Q: The target is the regulatory protein RecX from a Saprospiraceae bacterium: MENKTPKKWTKENVKLNIETYCVYQERCHEEVRSKLLNHGIYGEFLEEIISDLIENNYLNEERFAIQFAGGKFRIKKWGKVKIKQALLIKKVSAYSVREALSKIGDEEYLQSIKYWIEKRGGIRGNEAYEEKMELIRFLQSKGFEMEWINMAME

The starting nanobody, numbered sequentially, is: EVQLQASGGGLVQAGGSLRLSCAASGSSFRIIYMAWYRQSPGKERELVAKSNAFSTSVADSVKGRFTISNDAAKNTVDLQMNSLKPEDTAVYYCNANVYLLDSPEIDTEEVWGQGTQVTVSS

The two are predicted to dock like this:
Amino acid sequence: MENKTPKKWTKENVKLNIETYCVYQERCHEEVRSKLLNHGIYGEFLEEIISDLIENNYLNEERFAIQFAGGKFRIKKWGKVKIKQALLIKKVSAYSVREALSKIGDEEYLQSIKYWIEKRGGIRGNEAYEEKMELIRFLQSKGFEMEWINMAME
Amino acid sequence: EVQLQASGGGLVQAGGSLRLSCAASGSSFRIIYMAWYRQSPGKERELVAKSNAFSTSVADSVKGRFTISNDAAKNTVDLQMNSLKPEDTAVYYCNANVYLLDSPEIDTEEVWGQGTQVTVSS
């Protein structure tokens, strides 16, 4: 008895179920494919459904990437390096990753780094080398590039 | 709890035009799609046009004559019917499938409007 076994979908209900899945939250192609497979939909029928979703714009890679990047940046305060890595793991194309990251403005990007710096106590100007390096490693762990970190620490 | 209100029907001469409107109202929902169906006397109900937040389509039988448009902010969908023919005479029904926001799990509801008569005279 497995409460974790997904309910098998039928030809009669798959379209509404997968459309609802896409409306609930923006999805990437990999997520939709995995959802269909988990509910017993595969082969040529799966590909037909994905094609229909794309044709009706329920599924759009660039739109997903833009929303994902924006959400991670604004809510989680991630830098572009971390956002890019997460999108690549989701098999989003390099084009869509580039477009999504381009929507993050330079000023707001710099301010996001300054937010983290202030949250960790700010900069006195006389920090020990090890203390400065710890802050830099923390900012890099959030996905920020060294060039941007240097600008924010000036 | 979601309700559909359709309007815009009436009597028109062949070759004329009509615009139908359908508005969804209620609390705590999102539209998965909205559609227009029609039912002529002695025939089964048939899909005429469908719209979601991203795209629209029309049935082959009305392609080039009917267009569907939506206003997501107002939860409305309109059917513009041009070059009307007597065979377009039917009761036109608005239909929607919606996602209910007040549940911790995904919950959907199909809703139908009351229908509006379109009569095309020769």

A: Every structure and binding outcome here is a prediction, with no experimental measurement behind it.

Q: The first candidate makes Phe54Trp, Ser55Lys and Ser57Asn in the binder's CDR2. Phe54 lies against target Asn57, Tyr58 and Arg63, its backbone hydrogen-bonding to that asparagine. Ser55 bonds to target Asn56's backbone; Ser57 has no steady partner. Is the result a worse binder?

A: No, it is predicted to bind better and becomes the running best. Trp54 loses the backbone bond but additionally reaches target Val23. Lys55 bonds to target Glu55's backbone, and binder Asn57 to target Asn56. The larger ring and new bonds may all contribute.

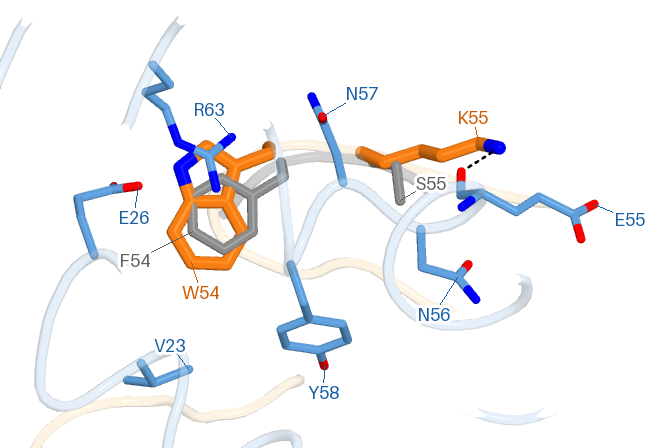
Phe54Trp and Ser55Lys (old side chains gray, new orange) beside target Val23, Glu55, Asn56 and Tyr58 (blue). These views use one predicted model apiece and draw its polar contacts as dashes; the text goes by what most predictions agree on, which may be fewer bonds.

Q: Binder Asn52 hydrogen-bonds to target Asn56's backbone and touches Tyr58. Binder Asn57 also bonds to Asn56, while CDR3's Asn97 meets target Leu16. Can Asn52Phe, Asn57Arg and Asn97Ile be regarded as beneficial?

A: No, they are predicted to be highly detrimental. No reliable pose emerges, perhaps because bulkier residues disrupt both bonds to Asn56.

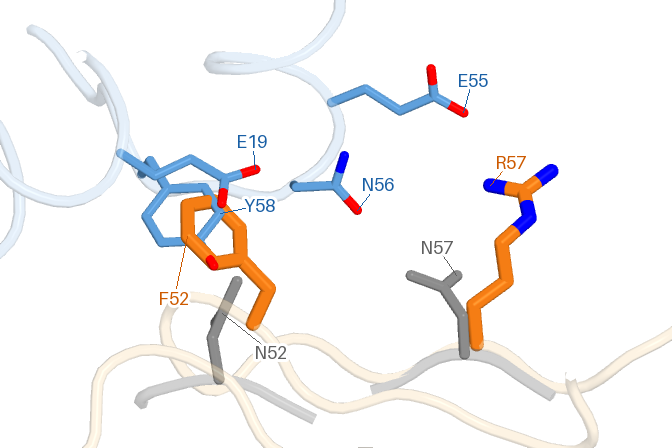
Asn52Phe and Asn57Arg, overlaid on the earlier pose, near target Asn56 and Tyr58.

Q: CDR1's Ile31 grazes target Val23, and CDR3's Thr108 rests on target Thr20. Might Ile31Lys with Thr108Ser bind more poorly?

A: Yes, much poorer binding is expected, with no dependable placement. Charge near the nonpolar valine, or losing threonine's methyl group, could be responsible.

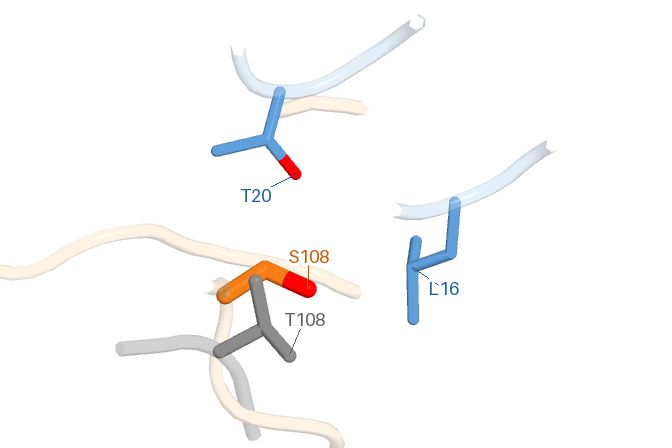
Thr108Ser near target Leu16 and Thr20.

Q: Binder Tyr33 brushes target Leu16, Glu19 and Tyr58, Trp54 covers the Val23–Tyr58 patch, and Asn97 meets Leu16. Would Tyr33His, Trp54Asn and Asn97Tyr be worth keeping?

A: No, predicted binding declines steeply and the pose becomes uncertain. Asparagine probably cannot replace tryptophan's broad surface, though the other substitutions may also hurt.

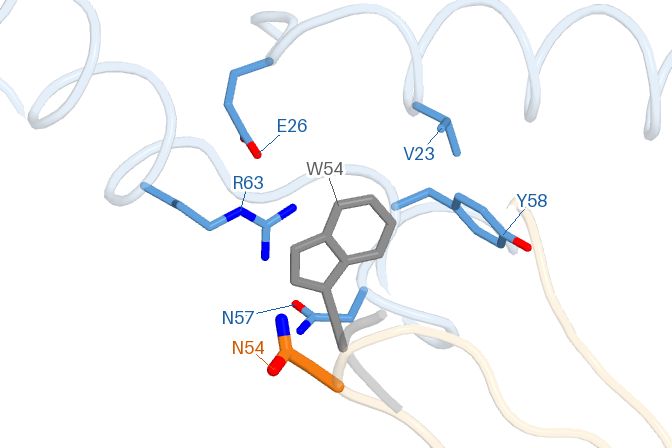
Trp54Asn near target Val23, Asn57, Tyr58 and Arg63.

Q: Binder Asn52 and Trp54 both touch target Tyr58, while CDR3's Tyr99 lies against target Thr20 and Tyr24. Is binding worse after Asn52Tyr, Trp54Tyr and Tyr99Glu?

A: Yes, far worse in the prediction, which finds no convincing pose. Tyrosine may crowd position 52, and glutamate removes a packing ring.

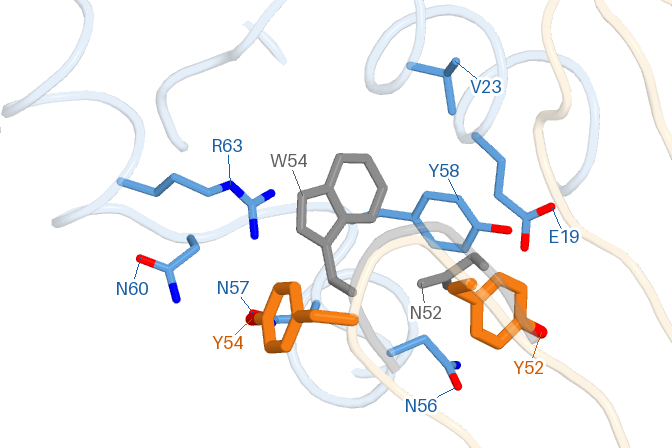
Trp54Tyr and Asn52Tyr, overlaid on the earlier pose, near target Val23, Asn56 and Tyr58.

Q: Binder Ile32 contacts target Leu16, Glu19 and Thr20, with a backbone hydrogen bond to Tyr58. Ala53 has no steady partner, and Asn97 touches Leu16. Are Ile32Val, Ala53Arg and Asn97Val beneficial?

A: No, they are predicted to be detrimental. Val32 loses Leu16 and the Tyr58 bond, Val97 keeps Leu16, and Arg53 finds no partner. Binder Arg30 also loses its hold on target Val23. Shortening residue 32 plausibly loosens CDR1.

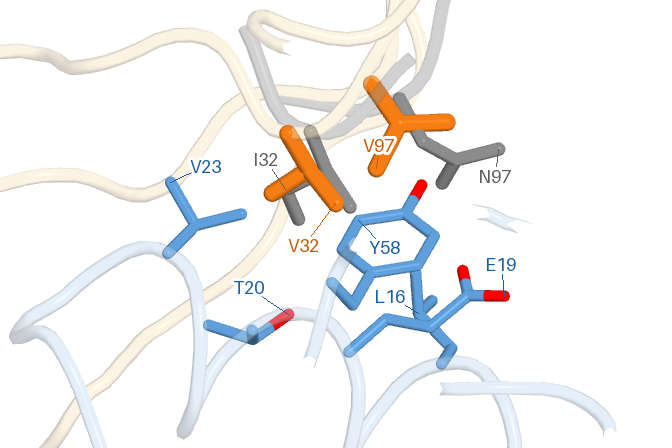
Ile32Val and Asn97Val near target Leu16, Glu19, Thr20 and Tyr58.

Q: Binder Lys50 sits near the like-charged target Lys15, and Asn52 bonds to target Asn56's backbone. Might Lys50Arg with Asn52Asp weaken binding?

A: Yes, it should be much weaker, and no pose is trustworthy. Arginine retains the positive charge, while aspartate lacks the amide that probably donates the bond.

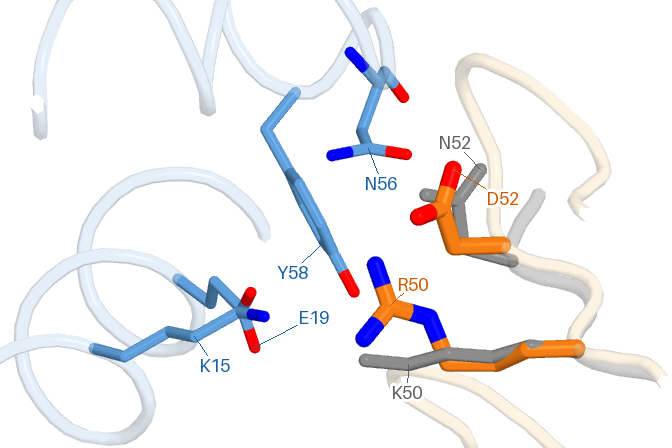
Lys50Arg and Asn52Asp, overlaid on the earlier pose, near target Lys15 and Asn56.

Q: Binder Tyr33 skims target Leu16, Glu19 and Tyr58, binder Asn57 bonds to target Asn56, and CDR3's Ile106 grazes target Thr20. Are Tyr33Arg, Asn57Asp and Ile106Glu worth adopting?

A: No, computed binding falls sharply, without a settled pose. Three new charges at the interface's edge may be costly to shield from water.

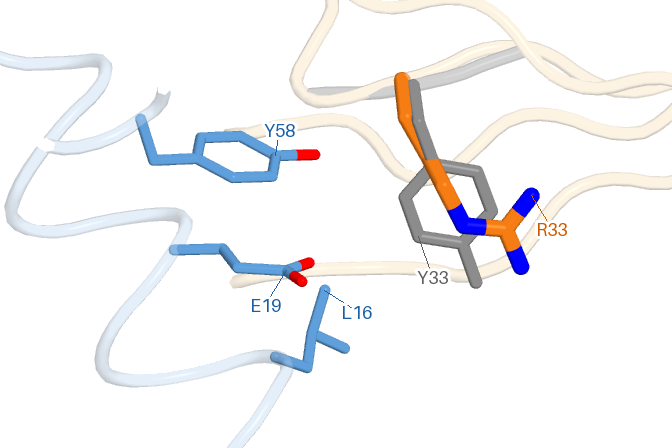
Tyr33Arg near target Leu16, Glu19 and Tyr58.

Q: Binder Ile31 lightly touches target Val23, Trp54 presses on it and Tyr58, and Asn97 meets target Leu16. Do Ile31Val, Trp54Tyr and Asn97Ile give a worse binder?

A: Yes, a far worse one is predicted, with no credible placement. Smaller residues at 31 and 54 may leave Val23 poorly covered, although Ile97 could also matter.

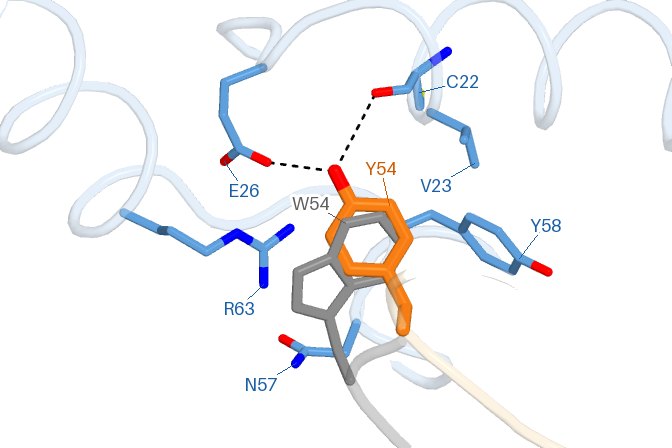
Trp54Tyr near target Val23, Asn57, Tyr58 and Arg63.

Q: Binder Lys55 bonds to target Glu55's backbone and touches Glu55 and Asn56. CDR3's Leu101 has no steady partner; Thr108 rests on target Thr20. Can Lys55Gln, Leu101Ile and Thr108Pro be considered beneficial?

A: Yes, they are predicted to help, and this becomes the running best. Gln55 keeps the bond and lies against target Asn56 and Asn57, so positive charge seems unnecessary. Pro108 meets target Leu16 and may stiffen the loop. Ile101 remains unpartnered, and binder Arg30 stops packing against target Val23. No single substitution can be credited.

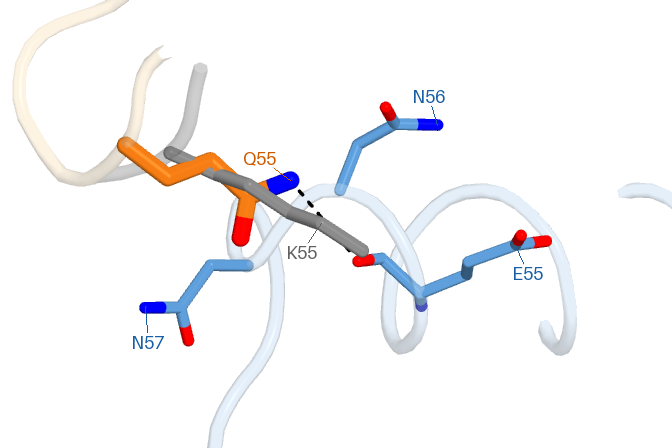
Lys55Gln beside target Glu55, Asn56 and Asn57.

Q: Binder Lys50 remains near target Lys15, and Tyr99 against target Thr20 and Tyr24. Might Lys50Arg with Tyr99Glu bind more poorly?

A: Yes, far poorer binding is expected, and the pose is unresolved. Glutamate likely suits this uncharged patch badly, while arginine leaves any repulsion unrelieved.

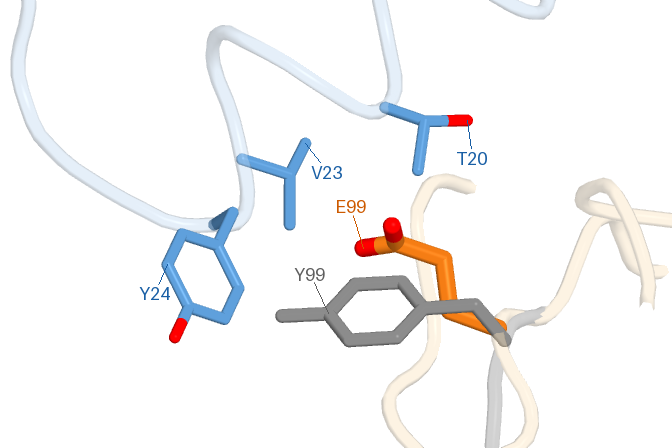
Tyr99Glu, overlaid on the earlier pose, near target Thr20, Val23 and Tyr24.

Q: Binder Tyr33, Asn52 and Trp54 all touch target Tyr58, Tyr33 only faintly. Would Tyr33Ile, Asn52Val and Trp54Gln be worth keeping?

A: No, modelled binding drops greatly and the nanobody sits differently. Ile33 meets target Leu16, Glu19 and Thr20, Val52 moves to Val23, and Gln54 has no steady contact. CDR2 seems to lose its anchor without the amide at 52 and ring at 54.

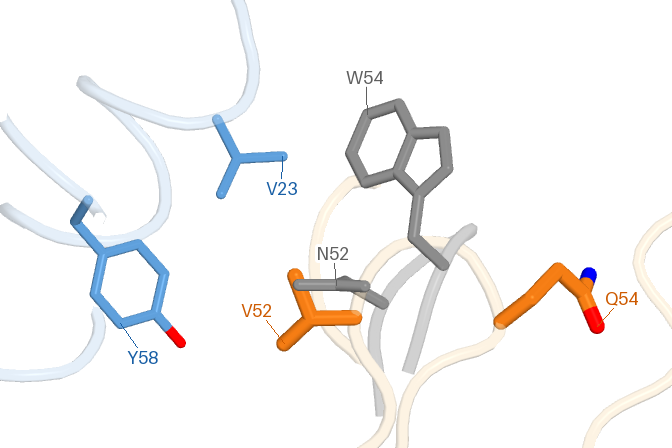
Trp54Gln and Asn52Val near target Val23 and Tyr58, with the old binder overlaid on the new pose.

Q: Binder Trp54 spans target Val23, Asn57, Tyr58 and Arg63, and Gln55 bonds to target Glu55's backbone. Is binding worse after Trp54Phe and Gln55Leu?

A: Yes, it is predicted to be much worse, lacking a reliable pose. Phenylalanine allowed docking in the starting design, so suspicion falls partly on leucine, whose side chain cannot hydrogen-bond.

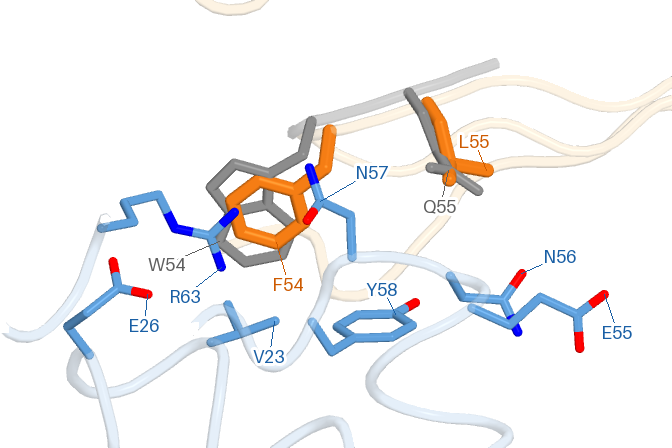
Trp54Phe and Gln55Leu near target Val23, Glu55, Asn56 and Tyr58.

Q: CDR1's Arg30 hydrogen-bonds to target Val23's backbone, and Ile106 brushes target Thr20 and Tyr24. Are Arg30Tyr and Ile106Glu beneficial?

A: No, they are computed to be very detrimental, leaving the placement uncertain. Tyrosine may fail to reproduce arginine's bond, and glutamate puts charge beside an aromatic ring.

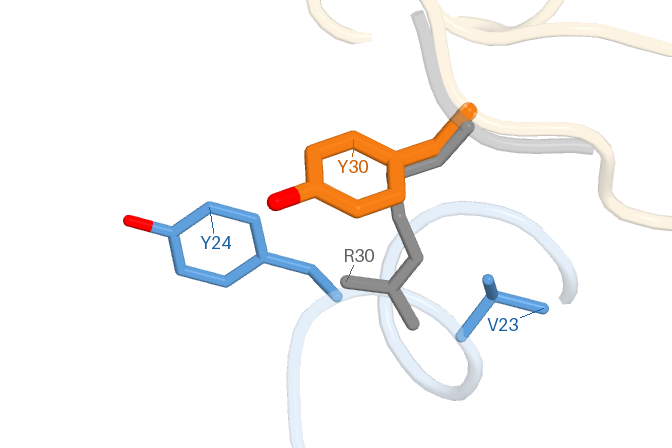
Arg30Tyr, overlaid on the earlier pose, near target Val23 and Tyr24.

Q: Neither CDR2's Thr56 nor CDR3's Asp107 steadily touches the target. Might Thr56Asn with Asp107Val bind more poorly?

A: No, it should bind better, and it becomes the running best. Neither new residue gains a steady partner, so their contacts do not explain the gain. Neighbouring Ile106 now sits more firmly against target Tyr24, possibly through altered loop shape.

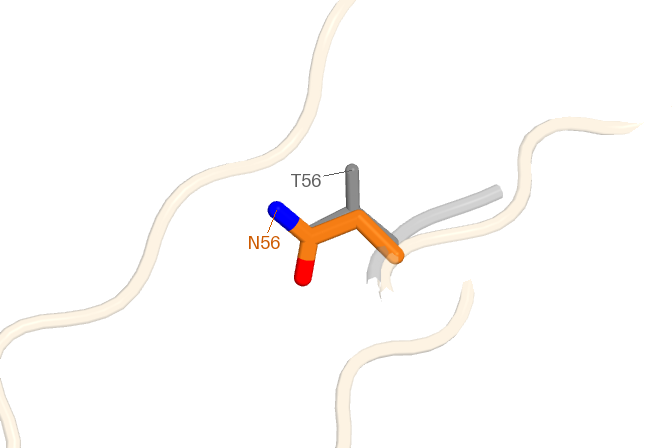
Thr56Asn, with no target residue close enough to draw.

Q: Binder Tyr33 grazes target Leu16, Glu19 and Tyr58, while Tyr99 and Ile106 both lie against target Tyr24. Are Tyr33Phe, Tyr99Arg and Ile106Ser worth adopting?

A: No, predicted binding declines severely, with no dependable pose. The two CDR3 substitutions probably strip nonpolar cover from Tyr24.

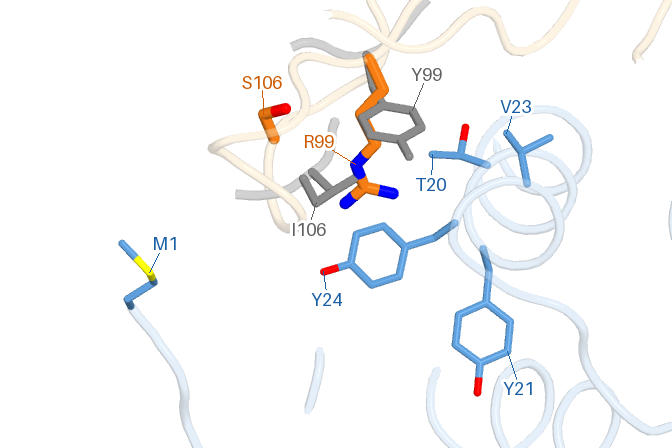
Tyr99Arg and Ile106Ser near target Thr20, Val23 and Tyr24.

Q: Binder Lys50 neighbours target Lys15, Asn97 touches Leu16, and Tyr99 meets Thr20 and Tyr24. Do Lys50Arg, Asn97Asp and Tyr99Ile make a worse binder?

A: Yes, far worse by prediction, and no convincing pose appears. Charge beside Leu16 and the missing ring are plausible causes, inseparable from Lys50Arg.

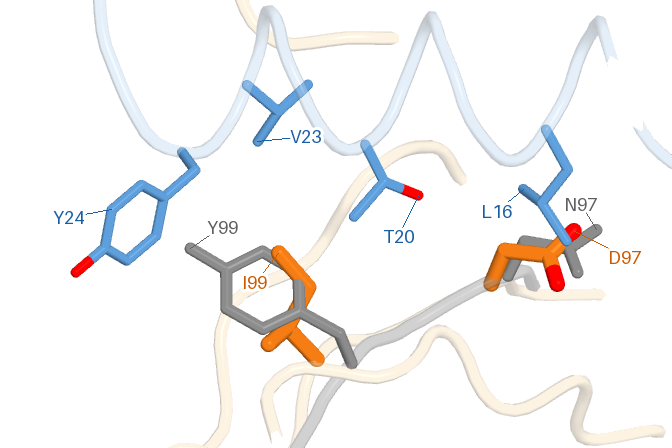
Tyr99Ile and Asn97Asp near target Leu16, Thr20 and Tyr24.

Q: Which design is best overall?

A: The one carrying Phe54Trp, Ser55Gln, Thr56Asn, Ser57Asn, Leu101Ile, Asp107Val and Thr108Pro. It is predicted to bind far better than the start, with moderate confidence in its interface: EVQLQASGGGLVQAGGSLRLSCAASGSSFRIIYMAWYRQSPGKERELVAKSNAWQNNVADSVKGRFTISNDAAKNTVDLQMNSLKPEDTAVYYCNANVYLIDSPEIVPEEVWGQGTQVTVSS

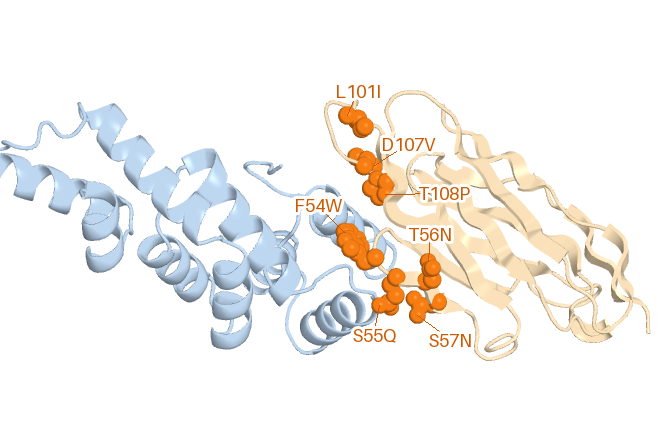
The final complex, target pale blue and binder pale orange, with side chains differing from the start as orange spheres.

Q: What does this target want from a binder?

A: The predictions favor nonpolar cover for its helix from Leu16 to Tyr24: binder Ile32 and Pro108 against Leu16, with uncharged Asn97 alongside, and Tyr99 and Ile106 against Tyr24. They also favor a large aromatic residue at binder position 54, spanning target Val23, Tyr58 and Arg63, flanked by hydrogen-bonding Asn52 and Gln55, which reach the backbone of target Asn56 and Glu55.

They disfavor replacing Asn52, shrinking Ile32 or Trp54, making position 55 nonpolar, or putting charge at 97, 99 or 106. Binder Lys50 remains near target Lys15, and no candidate with arginine there is predicted to improve binding. Because substitutions always come in groups, each single-position preference is an inference.